# Nanobody recognition of a polyhydroxyalkanoic acid system protein

The target was a polyhydroxyalkanoic acid system protein from the Parcubacteria group.

Target sequence: MHFKVPHKTTKTEAKQKVKDSIEQARPHLQGQVEINKEEWQGDTFHFDVNLQGKNVTGTLEVTEMDIILNAKLPLMWRLFEGRIEKEIAKQVASLT

Starting nanobody, numbered sequentially along the chain: DVQLVESGGGLVNPGGSLRLSCAASGRTSKKYPMGWFRQAPGKEREFVVAISPDDTTVDAVSLEGRFTISRDNAKNTVYLQINSLRPEDTAVYYCASFDLTYNKKKSYFGLQVYWGQGTLVTVSS

Computed backbone of the complex, before any changes:
């Protein structure tokens, strides 16, 4: 999955909103997701997680204009790439 | 409530073909990804093939294209065509429907799977 959407705000604000979303999700993922790696390298978030026994790896980059997501999804989740992209776009559009 | 009812299983000879049916109720099969799984005795349930609402299909690479999914929207039914049957294809075949959920407050996705009761396919050896 490769996905690019404008965030229509500042890079700093968009990056902070991404960080907040990750932290809001974290308590609800315990027991369902094992985190092998999560790391910000500048404005790029790197992740490697185990979801229900399957690895999900990728990056999320925040630029001045856009959020750029690259992820390798498990087979069953690939059935929903379009739905996931639409939902992420909705959430990014509501950043204010 | 979502209900999935498989039919069409039975005893077949090696090299034969079989078509399984899955009648869906409680949801429109066109609006959700639908798929087939199978479980051989003493093994875990394994993925066979799925179809998305846009008719894109995904199949297990190890099955070499012998398994084809199709959908009849008028009958709210999905089918599994199994060709060149082998003894190792003996299993209970399950229809599945998938729903993606999204929690807006917590920013995460979930996957819900609905299962049928299964239909037995036996390939004589």
């Amino acid at each position: 999955m490769h996905f690019k959407v404008p965030h229509k705000t500042t890079k700093t604000e968009a990056k902070q909103k991404v960080k907040d979303s990750i932290e809001q999700a974290r308590p609800h993922l315990q027991g369902q997701v094992e985190i092998n790696k999560e790391e910000w390298q500048g404005d790029t978030f790197h992740f490697d997680v185990n979801l229900q026994g399957k690895n999900v790896t990728g990056t999320l980059e925040v630029t001045e204009m856009d959020i750029i997501l690259n992820a390798k999804l498990p087979l069953m989740w690939r059935l929903f790439e379009g739905r996931i992209e639409k939902e992420i776009a909705k959430q990014v559009a509501s950043l204010t | 409530d979502v209900q999935l009812v498989e039919s069409g299983g039975g005893l077949v000879n090696p090299g034969g073909s079989l078509r399984l049916s899955c009648a869906a109720s409680g949801r429109t099969s066109k609006k959700y990804p639908m798929g087939w799984f199978r479980q051989a005795p003493g093994k875990e349930r394994e993925f066979v093939v799925a179809i998305s609402p846009d008719d894109t299909t995904v199949d297990a690479v190890s099955l070499e294209g012998r398994f084809t999914i199709s959908r009849d929207n008028a009958k709210n039914t999905v089918y599994l065509q199994i060709n060149s049957l082998r003894p190792e294809d003996t299993a209970v075949y399950y229809c599945a429907s998938f729903d993606l959920t999204y929690n807006k407050k917590k920013s995460y996705f979930g996957l819900q799977v609905y299962w049928g009761q299964g239909t037995l396919v036996t390939v004589s050896s």

All structures and binding effects here are model predictions, and experiments might show otherwise.

## 1. P33V and F98I

Per the model, binding after P33V and F98I moved sharply upward from that of the starting nanobody. In CDR1, valine touched target L79 and F80, as proline had. In CDR3, isoleucine kept the phenylalanine's contacts with target M76 and F80 but gave up L79, as did binder A50. Branched aliphatic side chains may have fitted this nonpolar helical surface more closely, though neither replacement could be credited alone. The candidate became the parent sequence.

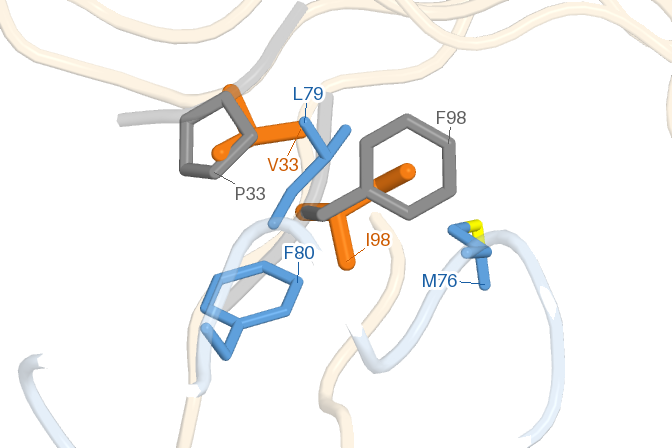
Binder F98I and P33V beside target M76, L79 and F80, with old side chains gray, new ones orange and target residues blue. Only one of the repeated predictions is pictured each time, with dashes for its possible hydrogen bonds; the description keeps to bonds found in a majority of the models.

## 2. I98L and Y102W

The I98L, Y102W candidate was predicted to be a much weaker binder than the parent sequence. Leucine retained target M76 and F80. In CDR3, tryptophan gained a hydrogen bond to target E87 but lost the tyrosine's contact with Q91. Binder L100 formed a backbone hydrogen bond to target R83, while binder K106 lost one to target A25 and binder F109 left target I88. The larger ring may have displaced the loop. Both replacements were discarded.

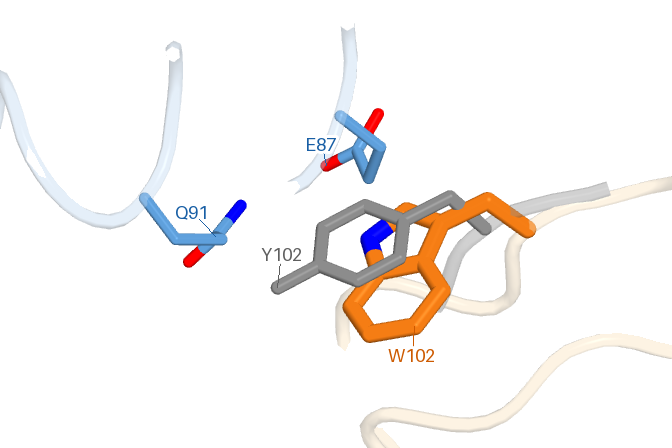
Binder Y102W beside target E87 and Q91.

## 3. I98V and Y102F

Computed binding after I98V and Y102F was worse than that of the parent sequence. Valine still reached target M76 and F80, but phenylalanine held neither E87 nor Q91. Binder D99 gained a salt bridge with target R83, while binder L100 lost target I84, and hydrogen bonds to target Q24 and A25 disappeared. CDR3 seemed to have settled differently, for which either replacement could have been responsible. The parent sequence stood.

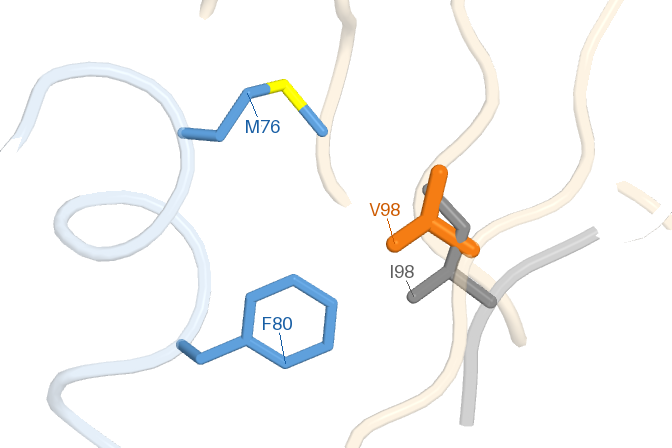
Binder I98V beside target M76 and F80.

## 4. V58N and Y108Q

With V58N and Y108Q made, the nanobody was expected to bind the target less well. In CDR2, valine had touched target L75 and L79, whereas polar asparagine reached only L79. In CDR3, glutamine exchanged the tyrosine's contact with target H28 for hydrogen bonds to that residue's backbone and to Q32. Binder V33 also lost target L79, and framework F47 lost target M76. The new bonds apparently did not repay the disturbed nonpolar packing, and the pair was dropped.

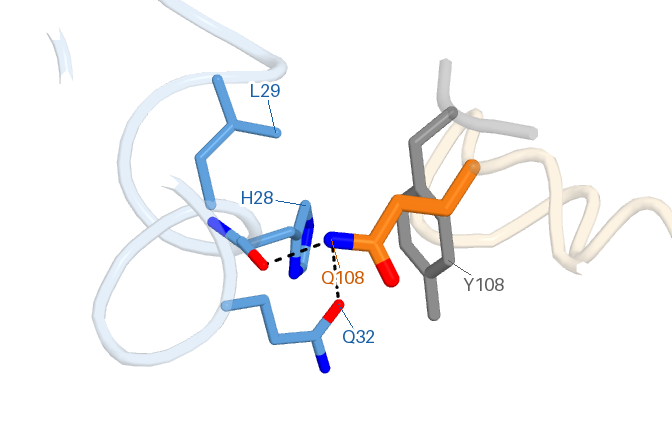
Binder Y108Q beside target H28, L29 and Q32.

## 5. V58L and I98L

After V58L and I98L, modelled binding moved downward relative to the parent sequence. Each leucine kept its predecessor's target partners: L75 and L79 for binder position 58, M76 and F80 for position 98. Binder K106 lost its backbone bond to target A25, while binder K105 gained one to target Q24. These contacts did not explain the decline, although side-chain shape may have mattered. Neither replacement was kept.

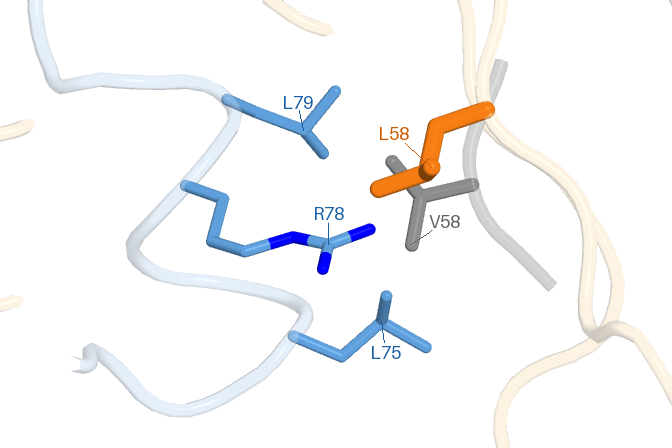
Binder V58L beside target L75, R78 and L79.

## 6. Y108F and L111F

The candidate built with Y108F and L111F was, by prediction, a far weaker binder. The model could not place it reliably, so its contacts were unknown. In the parent sequence, binder Y108 had rested against target H28, and L111, also in CDR3, against target W77 and F80. A rigid ring might have crowded those two aromatics, but the lost hydroxyl at 108 could also have contributed. The parent sequence was retained.

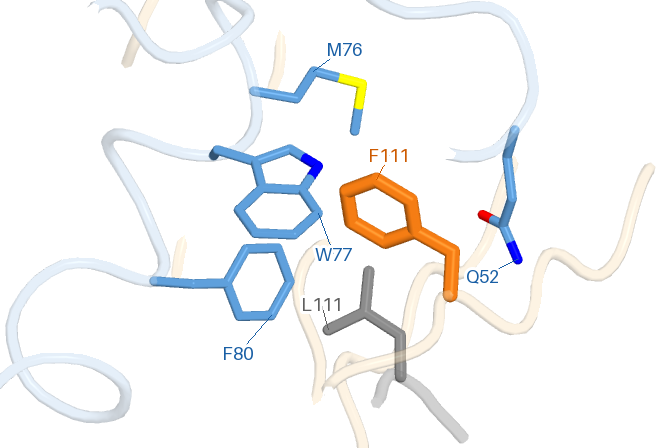
Binder L111F with target Q52, M76, W77 and F80.

## 7. T56R and Y108V

Predicted binding after T56R and Y108V was better than that of the parent sequence. In CDR2, threonine had only grazed target L79; arginine lay against it and hydrogen-bonded to its backbone. Valine at 108 touched target A25 in place of H28. Arginine's long, polar-tipped chain plausibly suited the edge of the nonpolar patch, and compact valine may have nestled closer to the helix. Their shares were not separated, and both entered the parent sequence.

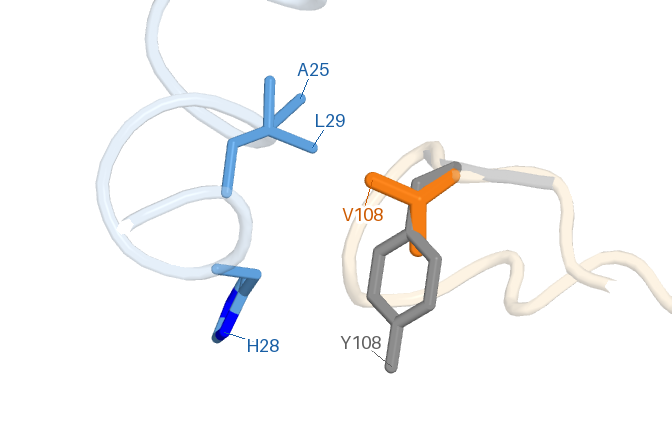
Binder Y108V beside target A25, H28 and L29.

## 8. I98L and G110E

With I98L and G110E, the nanobody was expected to bind about as well as the parent sequence. Leucine kept target M76 but lost F80. In CDR3, glycine had brushed target W77, and glutamate found no lasting partner. Binder F109 lost target W77 and I88 without evident cost. The result suggested that leucine at 98 was not in itself enough to explain the earlier declines. The parent sequence stayed unchanged.

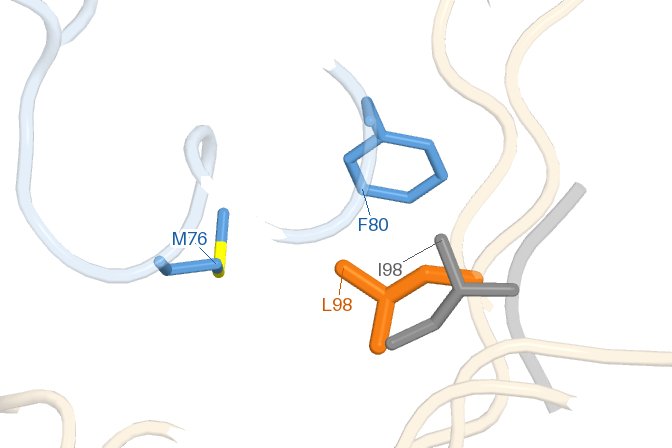
Binder I98L beside target M76 and F80.

## 9. S52N and S107T

Per the model, S52N and S107T moved binding neither up nor down. In CDR2, asparagine kept the serine's contact with target L79 and added a hydrogen bond to its backbone, but binder R56 lost its own bond there. In CDR3, threonine touched target Q24 and bonded to the backbone of target S21, whereas serine had bonded to Q24. One hydrogen bond seemingly substituted for another at each site, and the candidate was set aside.

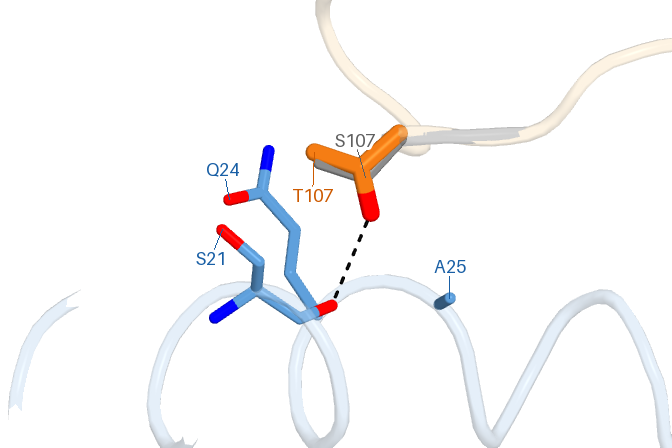
Binder S107T beside target S21, Q24 and A25.

## 10. T57E and K105T

The T57E, K105T candidate was computed to be neither stronger nor weaker than the parent sequence. Position 57 in CDR2 stayed at the fringe of target L79. In CDR3, threonine preserved the lysine's backbone hydrogen bond to target Q24, an interaction that needs no particular side chain. Binder R56 gained a bond to the backbone of target R78, without apparent benefit. Neither replacement was carried forward.

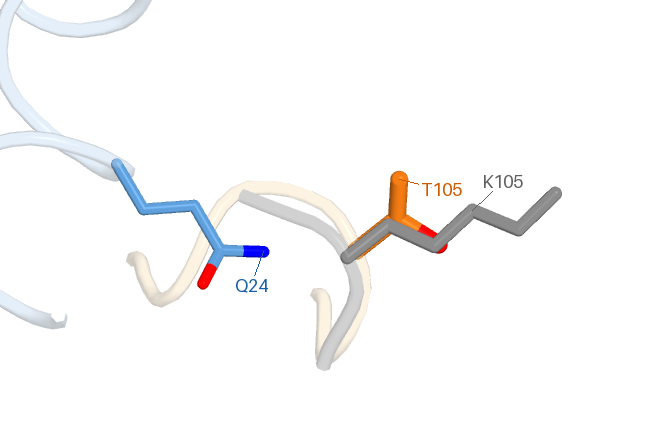
Binder K105T beside target Q24.

## 11. V58F and Y102N

Modelled binding after V58F and Y102N was much worse than that of the parent sequence, and no dependable binding geometry emerged. Binder V58 had touched target L79, and binder Y102 had covered target E87 and Q91. Phenylalanine may have been too bulky for the first site, or asparagine too small for the second. Both were rejected.

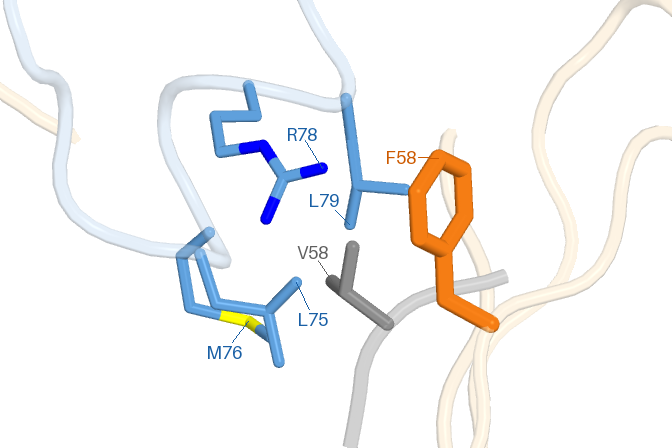
Binder V58F with target L75, M76, R78 and L79.

## 12. V33K, A50L and L111G

With V33K, A50L and L111G, the nanobody was predicted to bind far less well, and its position on the target was uncertain. Lysine put a charge where valine had met target L79 and F80. Leucine added bulk in CDR2, where alanine had skimmed target L79, and glycine removed the side chain that had touched target W77 and F80. Any of these could have disrupted the nonpolar core, and none was kept.

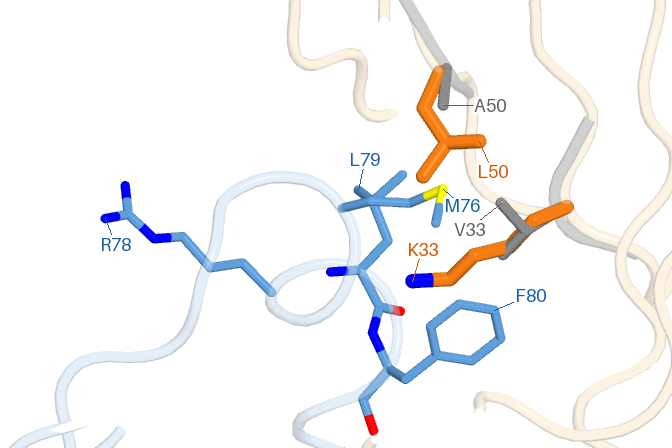
Binder V33K and A50L, laid onto the parent sequence's pose, beside target M76, R78, L79 and F80.

## 13. I51T and D99G

After I51T and D99G, computed binding held level. Before and after, position 51 in CDR2 only grazed target L79, and position 99 in CDR3 only grazed target F80. Such marginal involvement probably explained the tolerance. The parent sequence was left as it was.

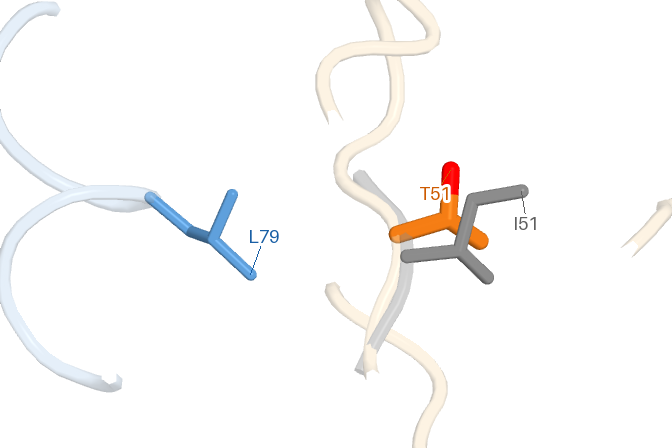
Binder I51T near target L79.

## 14. K104R and K106S

The candidate carrying K104R and K106S, both in CDR3, was predicted to be about as strong a binder as the parent sequence. Lysine 104 had scarcely reached target Q24 and Q91; arginine formed a salt bridge with target E87 and touched K90. Serine kept the contact with target H28, and binder Y102 and S107 gained hydrogen bonds to target Q91. The cost of shedding water may have offset these polar gains. The pair was not adopted.

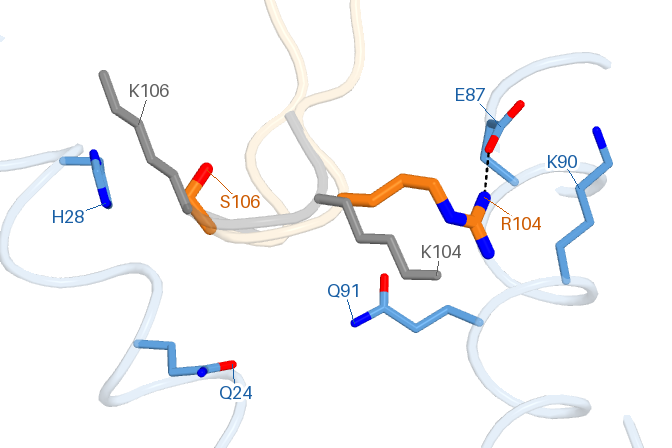
Binder K104R and K106S with target Q24, H28, E87, K90 and Q91.

## 15. Y102F, K106S and S107G

Expected binding after Y102F, K106S and S107G surpassed that of the parent sequence. This time phenylalanine held target E87 and Q91, as tyrosine had. Serine stayed against target H28, while glycine gave up the hydrogen bond to target Q24. Binder K105 now touched target H28, binder V108 reached target V33, and binder L111 formed a backbone hydrogen bond to target Q52, though binder L100 lost target W77. Glycine's flexibility may have let CDR3 reseat, but no replacement was isolated. All three joined the parent sequence.

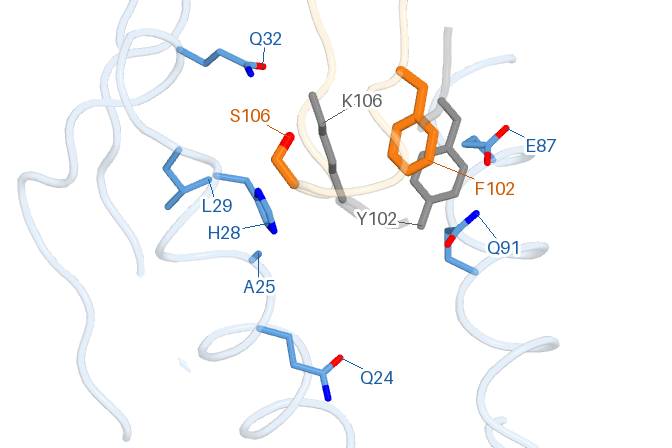
Binder K106S and Y102F with target Q24, A25, H28, L29, Q32, E87 and Q91.

## 16. S52N and K105I

With S52N and K105I, the nanobody was predicted to bind equally well. Asparagine again gained a hydrogen bond to the backbone of target L79 as binder R56 lost one, suggesting that they competed. Isoleucine touched target H28 as lysine had, so the charge seemed dispensable. The parent sequence remained.

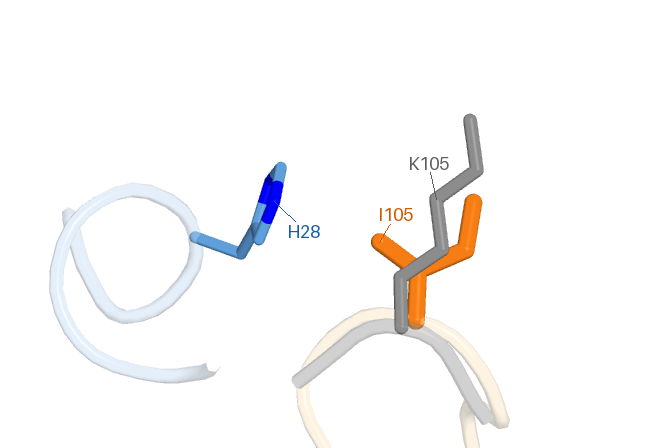
Binder K105I beside target H28.

## What the predictions favored

Candidate 15 was the best overall, with a confidently modelled interface and far better predicted binding than the start. It carried P33V, T56R, F98I, Y102F, K106S, S107G and Y108V.

Final sequence: DVQLVESGGGLVNPGGSLRLSCAASGRTSKKYVMGWFRQAPGKEREFVVAISPDDRTVDAVSLEGRFTISRDNAKNTVYLQINSLRPEDTAVYYCASIDLTFNKKSGVFGLQVYWGQGTLVTVSS

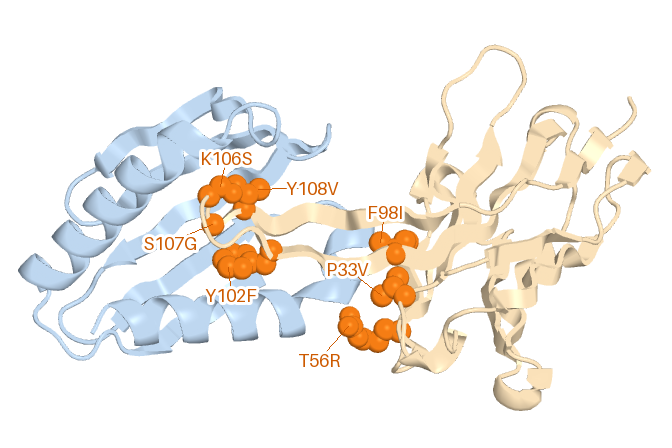
The whole final complex, with the target pale blue, the binder pale orange and side chains that differ from the start as orange spheres.

The predictions favored nonpolar coverage of the target's helical L75, M76, W77, L79 and F80. Binder V33, V58, I98 and L111 supplied aliphatic side chains of moderate size, supported by framework F37 and F47, while L100 and F109 extended the contact to target I84. At the margins, the favored combination had arginine at binder 56 to reach the backbone of target L79, phenylalanine at 102 across target E87 and Q91, and small residues at 106 to 108.

Because replacements came in groups, the cautions applied to combinations. Candidates were predicted to bind worse when they replaced binder V58 or L111, put a charge at 33, or placed tryptophan or asparagine at 102. Extra hydrogen bonds and salt bridges were no reliable route to better computed binding, especially when they displaced existing bonds or came with a loss of nonpolar contact.